How does a small helical protein grip a surface where oily patches lie right beside charged and polar groups? It has to cover the nonpolar atoms without cutting the polar ones off from water or a partner. Our target, a YCII-related domain-containing protein from a Phycisphaerales bacterium, offers such a site, built from helices, strands and loops. All structures and shifts in binding here are computed by a model that assesses predicted interfaces, and none is measured.

The target sequence is: MKFVILLEKTASPDAFQAVVPDHVAYMDDLHRRGALIAGGPFQDGRGGMVIIEAGDAAAARAIAQADPFIARGVETYSLRTWMVLTPVGPELLTRDGT

The starting design, an 86-residue minibinder, is: MTLMEKLKAHFERDPKNRSTPEGLREAIRILEESVDEHSPEVVASSDHIFGFMYVAQLVYGLGLPEVTEEFERVLRKFRRKKRRAQ

The two are predicted to dock like this:
């Protein structure tokens, strides 16, 4: 099942920047586990989006809550189940991930 | 050294490197050199993907158009070279 984690910044620039390396390491871990479909910051600098594969909503929530951005309180999040009905274009898929 | 190791060294040398135009332009130069110096297969690796994510988080957080434009030029180069690995 696909889930959307929508992130919104709630911390000062300094507090956010301090967490970035841990967040990137966590995204790399999700990628190696095959759980990361897509991710990255919005260009307006106010948050980001992470799309994941998980077995159910409880597993997806655990993945979101373990993200250092969320766990250390520098972003808030919403979590929504996403029904993908259209084809996925090449630019959304990583070559390694799909 | 991996790209992530180079980026971490740059950002750890001076905390201001994460939050100033000069520090982020140097990170962008590190990205571009790594894309230029490596084969498409190496550029398609997770080291480069997450190296670019690291700098992207900081660049878009800073919100300075000239730094953002420079990053996006290098990001397009990265994407083009990564596609050659297919």
């Amino acid at each position: 099942m696909k889930f959307v984690i929508l992130l919104e910044k709630t911390a000062s620039p300094d507090a956010f920047q301090a967490v970035v390396p841990d967040h990137v390491a966590y995204m790399d871990d999700l990628h190696r586990r095959g759980a990361l479909i897509a991710g990255g910051p919005f260009q307006d600098g106010r948050g980001g989006m992470v799309i994941i594969e998980a077995g159910d909503a409880a597993a997806a929530r655990a993945i979101a809550q373990a993200d250092p951005f969320i766990a250390r309180g520098v972003e808030t999040y919403s979590l929504r189940t996403w029904m993908v009905l259209t084809p996925v274009g090449p630019e959304l898929l990583t070559r390694d991930g799909t | 050294m991996t790209l992530m190791e180079k980026l971490k060294a740059h950002f750890e040398r001076d905390p201001k490197n994460r939050s100033t135009p000069e520090g982020l332009r140097e990170a962008i130069r590190i990205l571009e050199e790594s894309v230029d110096e490596h084969s498409p297969e190496v550029v398609a690796s997770s080291d480069h993907i997450f190296g670019f994510m690291y700098v992207a988080q900081l660049v878009y957080g800073l919100g300075l158009p000239e730094v953002t434009e420079e990053f996006e030029r290098v990001l397009r180069k990265f994407r083009r070279k990564k596609r050659r690995a297919q």

Each candidate is made from the best design so far, the parent sequence, and compared with it. Changes are always in the binder.

## Candidate 1: A44V/F50I

A44, in helix 4, has no steady hold on the target, while F50, in helix 5, nestles against the target's V24, M27, D28, H31 and L36. Would A44V/F50I be predicted to bind less well than the parent sequence? Yes, far less well, and the model cannot place it reliably. Isoleucine may cover that patch poorly, but we cannot separate its effect from the valine's.

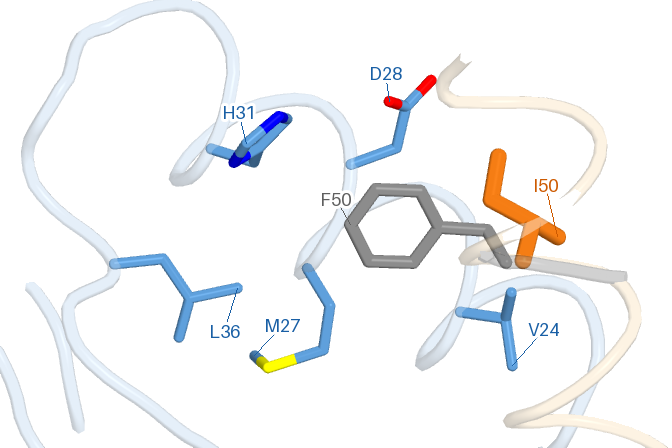
F50I beside the target's V24, M27, D28, H31 and L36, with the old side chain gray, the new one orange and target residues blue. Here and below, any dashes link polar atoms that lie close in one sampled model; the text goes by what most predictions agree on, which may be fewer bonds.

## Candidate 2: A85V

Near the end of helix 6, A85 makes a backbone hydrogen bond to the target's R95. Is A85V a better predicted binder? No, the two are on par. Valine keeps no lasting contact, so that bond probably contributes little.

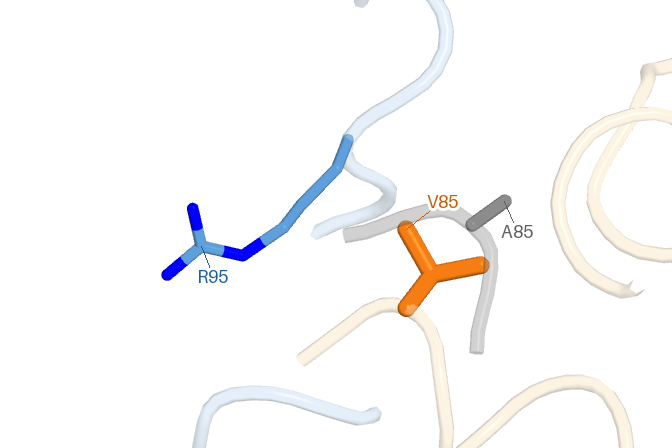
A85V with the target's R95.

## Candidate 3: L58R

L58, in helix 5, rests on the target's Q17 and V20. Is L58R likely to strengthen predicted binding? No, it is probably neutral. Arginine still leans on V20 and hydrogen-bonds to Q17, including its backbone. Those bonds may only repay the cost of drawing a charge out of water.

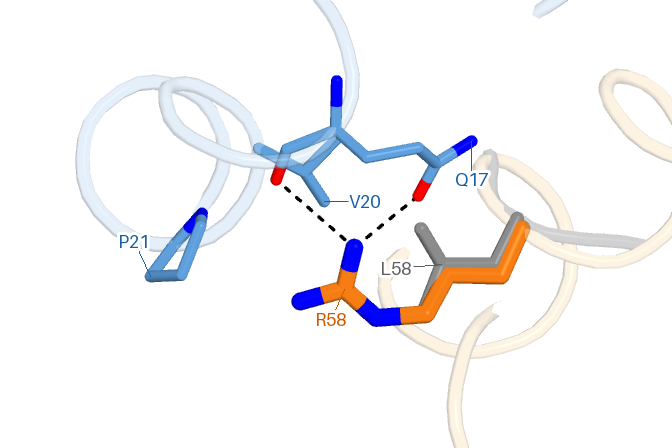
L58R near the target's Q17, V20 and P21.

## Candidate 4: F50Y

Now a hydroxyl is added to the ring that sits against the target's V24, M27, D28, H31 and L36. Would F50Y be expected to bind less well? Yes, much less well, with no trustworthy binding arrangement. This change stands alone, so position 50 itself is sensitive. The ring presumably fits too snugly to accommodate an extra polar group.

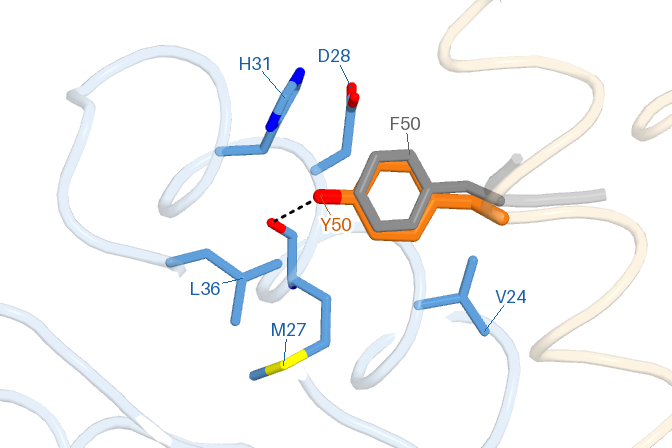
F50Y among the target's V24, M27, D28, H31 and L36.

## Candidate 5: Y54H

One turn along helix 5, Y54 lies across the target's V20, P21 and V24. Does Y54H make a better binder in the model? No, they are about equal. Histidine keeps P21 and V24 but releases V20, and the binder's F50 and M53 slip off V24. Apparently the large tyrosine ring is dispensable.

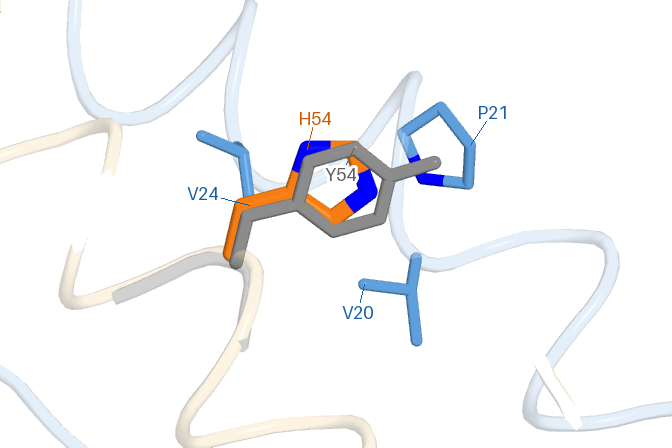
Y54H with the target's V20, P21 and V24.

## Candidate 6: M4R/Y54E

M4, in helix 1, only grazes the target's V24, while Y54 covers V20, P21 and V24. Is M4R/Y54E likely to strengthen predicted binding? Yes, and it becomes the parent sequence. R4 forms a salt bridge with the target's D28, and E54 retains only the V24 contact. Pairing opposite charges is a plausible source of the gain, though neither change is tested alone here.

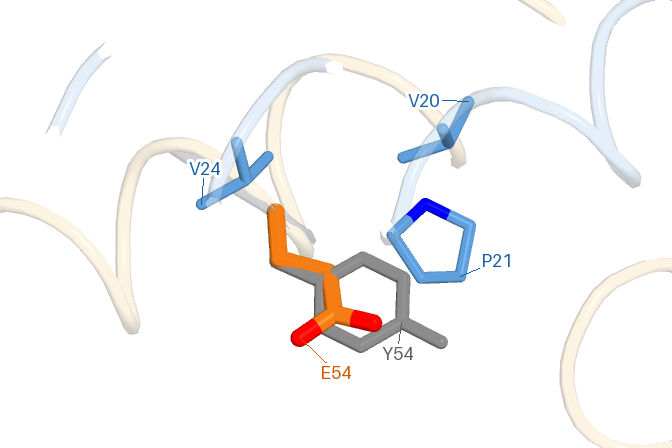
Y54E near the target's V20, P21 and V24.

## Candidate 7: E54G

The binder's new E54 leans on the target's V24. Would E54G be predicted to bind less well? Yes, less well. Glycine scarcely reaches V20 or V24, and the binder's M53 loses V24 too. Removing the side chain probably leaves a gap, and glycine also tends to loosen helices.

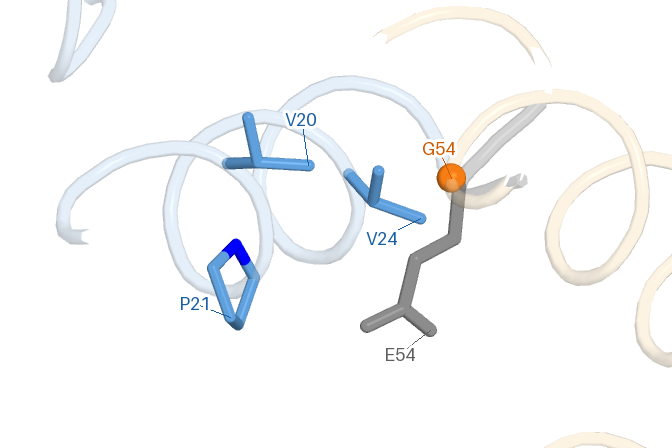
E54G with the target's V20, P21 and V24.

## Candidate 8: E54R

Suppose we reverse the charge of that glutamate beside the target's V24. Is E54R the better binder by prediction? No, it is a poorer one. Arginine touches both P21 and V24, so the contacts do not explain the decline. A positive charge may be unwelcome here, perhaps because the binder's R4 is nearby.

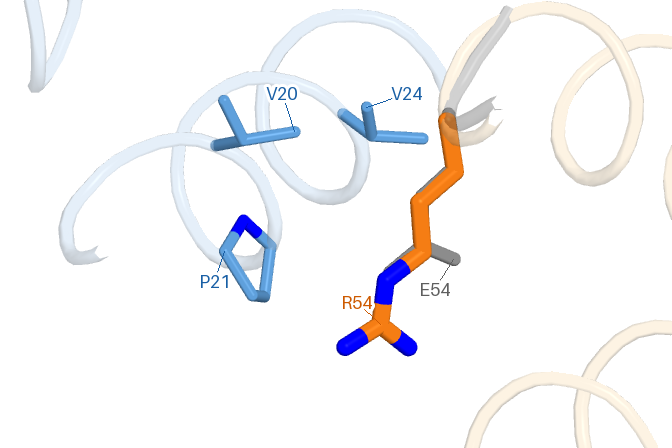
E54R beside the target's V20, P21 and V24.

## Candidate 9: R83N

R83, late in helix 6, has no persistent partner on the target. Should we expect R83N to strengthen binding? No, it is probably neutral. Asparagine finds no partner either, which likely explains the indifference.

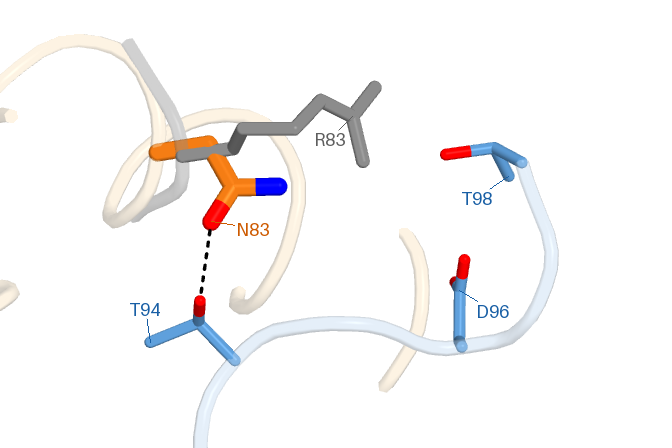
R83N near the target's T94, D96 and T98.

## Candidate 10: R79M

On the same helix, R79 just brushes the target's D96. Would R79M bind less well in the model? No, about as well. Methionine skims the target's E91 instead, and one glancing contact seems as good as another.

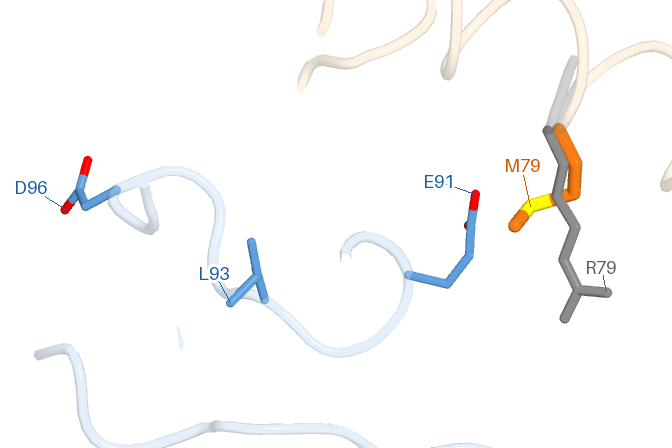
R79M with the target's E91, L93 and D96.

## Candidate 11: M53P

M53, in the middle of helix 5, presses on the target's V24 and M27. Is M53P a better predicted binder? No, it is far poorer, and no dependable complex emerges. Proline lacks methionine's reach and the backbone NH that a helix needs, so it may distort the main binding helix as well as uncover the patch.

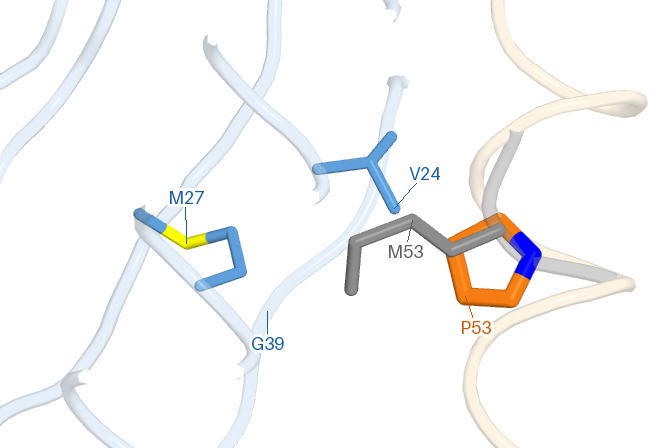
M53P laid onto the earlier design's pose, with the target's V24, M27 and G39.

## Candidate 12: S46K/F50L

S46, early in helix 5, lightly touches the target's D28 and H31, next to where F50 meets those residues and V24, M27 and L36. Is S46K/F50L likely to strengthen predicted binding? No, it probably weakens it greatly.

K46 lies on H31 and pairs with D28, but it approaches the target's positive R32, and the binder's R4 loses its own bridge to D28. Leucine holds only V24 and D28. Competition among charges and a poorly filled patch could both contribute.

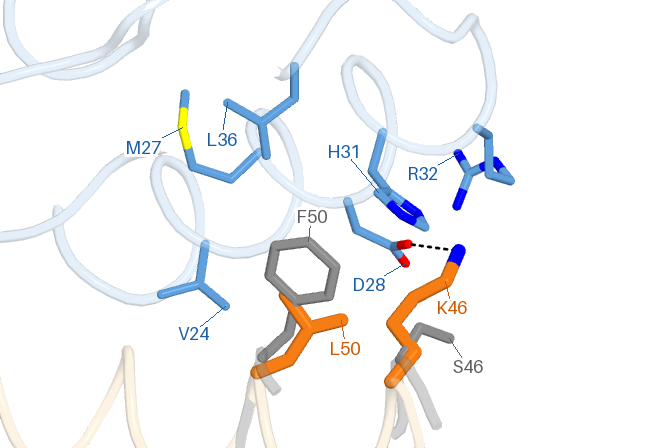
F50L and S46K among the target's V24, M27, D28, H31, R32 and L36.

## Candidate 13: R18M

Over in helix 2, R18 makes only slight contact with the target's Q17 and P21. Would R18M be expected to bind less well? No, it would bind better, and we carry it forward alongside M4R/Y54E. Methionine settles onto P21. A flexible, uncharged side chain probably suits proline's nonpolar ring better than arginine does.

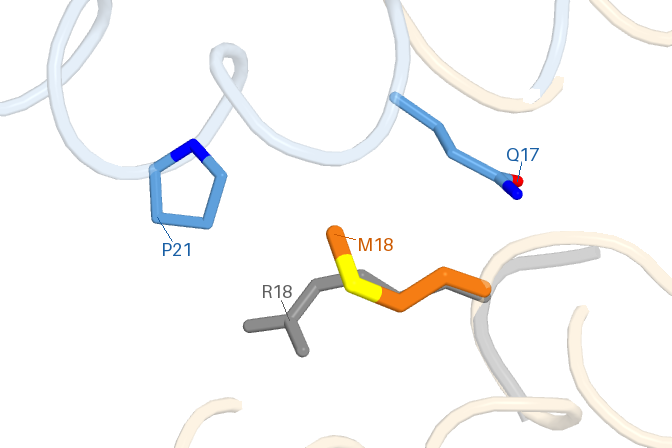
R18M with the target's Q17 and P21.

## Candidate 14: M18W/Q57R

M18 now rests on the target's P21, and Q57, in helix 5, fits against V20, P41 and F69. Does the model make M18W/Q57R the better binder? No, it is much the poorer.

Yet W18 keeps P21 and makes a backbone hydrogen bond to Q17. R57 keeps glutamine's neighbors, bonds to the backbone of the target's G47 and forms a salt bridge with its E75, while the binder's Y60 gains a hydrogen bond to Q43. These contacts do not account for the loss. Crowding or a partly buried charge might, but we cannot assign it to either change.

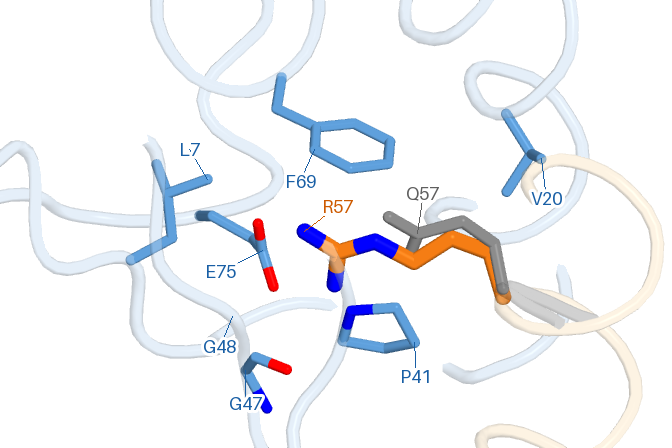
Q57R among the target's L7, V20, P41, G47, G48, F69 and E75.

## Candidate 15: Q57S/Y60R

Q57 touches the target's V20, P41 and F69, and Y60, a turn further on, lies against P41 and Q43. Is Q57S/Y60R likely to strengthen predicted binding? No, it probably weakens it severely.

Serine reaches only V20, while R60 keeps tyrosine's partners. The binder's M18 and L58 gain backbone hydrogen bonds to the target's Q17, which evidently do not compensate. Serine may be too short, or arginine a poor substitute for a ring against P41, or both.

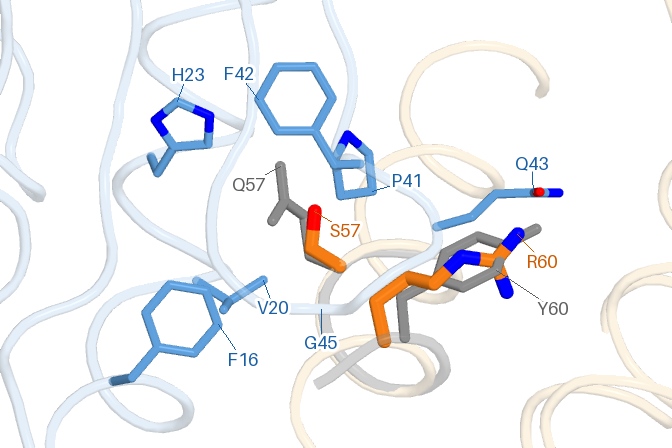
Q57S and Y60R near the target's F16, V20, H23, P41, F42, Q43 and G45.

## Candidate 16: R4E/F50I

R4 pairs with the target's D28, which F50 also touches, along with V24, M27, H31 and L36. Would R4E/F50I be predicted to bind less well? Yes, far less well, and its placement on the target becomes uncertain. Glutamate should repel D28, and the aromatic ring is gone too. Either could be responsible.

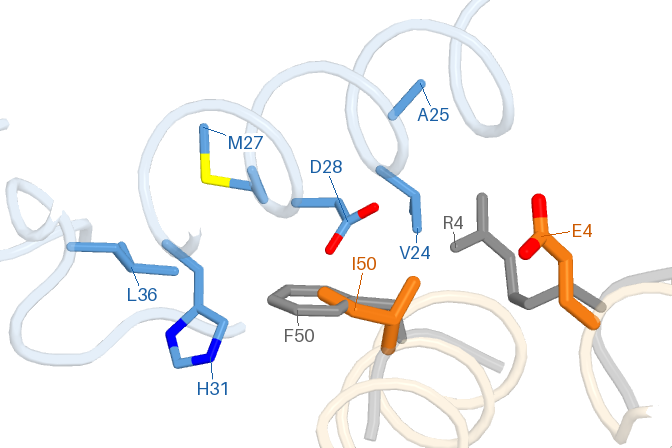
F50I and R4E with the target's V24, A25, M27, D28, H31 and L36.

## Candidate 17: K82R

K82, in helix 6, makes no regular contact with the target. Is K82R a better predicted binder? No, they are on par. Arginine reaches the target's L93, but a contact so far out on the rim probably adds little.

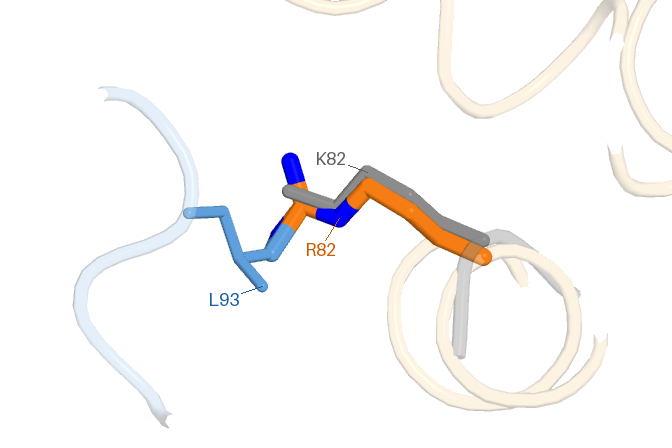
K82R beside the target's L93.

## Candidate 18: E54A/Q57R

E54 sits on the target's V24, and Q57 on V20, P41 and F69. Should we expect E54A/Q57R to strengthen binding? No, it probably weakens it a great deal.

Alanine still touches V24. R57 keeps glutamine's contacts, adds F16, and again engages the target's G47 backbone and E75, while the binder's Y60 bonds to Q43. Once more, the contacts do not explain the result. Q57R has now accompanied a large loss with different companions, which casts suspicion on it without isolating it.

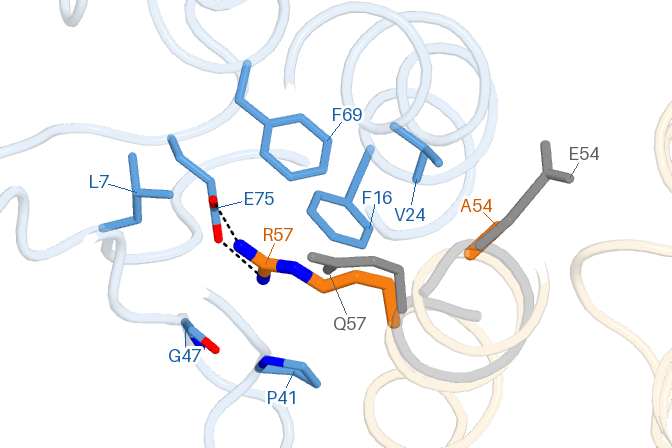
Q57R and E54A among the target's L7, F16, V24, P41, G47, F69 and E75.

## Candidate 19: G61N

At the far end of helix 5, G61 hardly reaches the target's K9. Would G61N bind less well in the model? No, it would bind better, so we keep it.

Asparagine hydrogen-bonds to the target's K9 and the backbone of P13, and nestles against P13 and F16. Elsewhere, the binder's R83 gains a hydrogen bond to the backbone of the target's T94. The small amide probably fills space that glycine leaves empty while satisfying the polar groups around it.

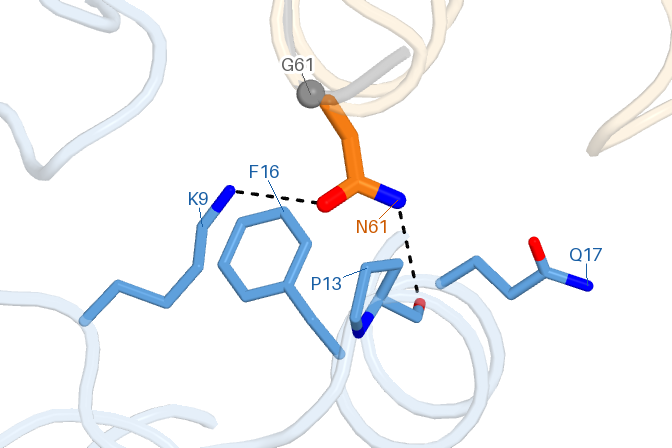
G61N with the target's K9, P13, F16 and Q17.

## What this target wants

The best design carries M4R/R18M/Y54E/G61N. It is predicted to bind far better than the starting design, and the model is confident of its interface.

Its sequence is: MTLREKLKAHFERDPKNMSTPEGLREAIRILEESVDEHSPEVVASSDHIFGFMEVAQLVYNLGLPEVTEEFERVLRKFRRKKRRAQ

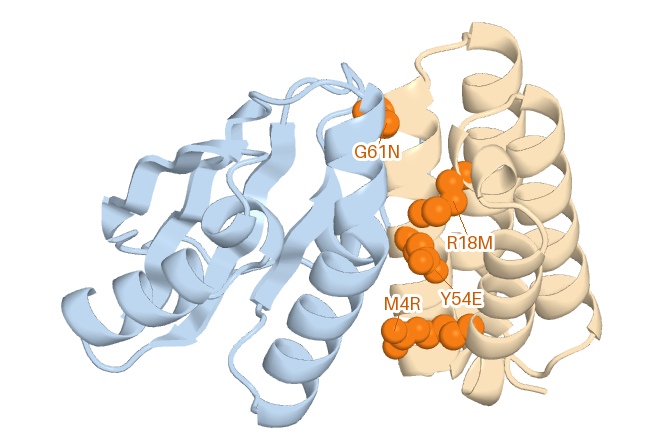
The whole final complex, with the target pale blue, the binder pale orange and side chains that differ from the start shown as orange spheres.

The predictions favor an unbroken helix 5 carrying the interface. They favor phenylalanine at 50 against the target's V24, M27, D28, H31 and L36, with methionine at 53 beside it. Further along, A56, Q57 and Y60 gather around the target's P41. Medium-sized, neutral glutamine looks the safest choice at 57, although its replacements are only ever tested in pairs.

Around that core, the predictions favor matching each side chain to its neighbor on the target: nonpolar methionine at 18 over P21, a small amide at 61 for K9 and P13, and arginine at 4 facing D28, adopted together with glutamate at 54. Position 58 accepts leucine or arginine, and the changes tried near the end of helix 6 make little difference.

They disfavor tyrosine at 50, proline at 53, and glycine or arginine at 54. Less certainly, they warn against aliphatic residues at 50, arginine or serine at 57, and an acid or a competing lysine near the target's D28. Extra hydrogen bonds and salt bridges do not by themselves improve predicted binding, and they seem most useful when the central packing stays intact.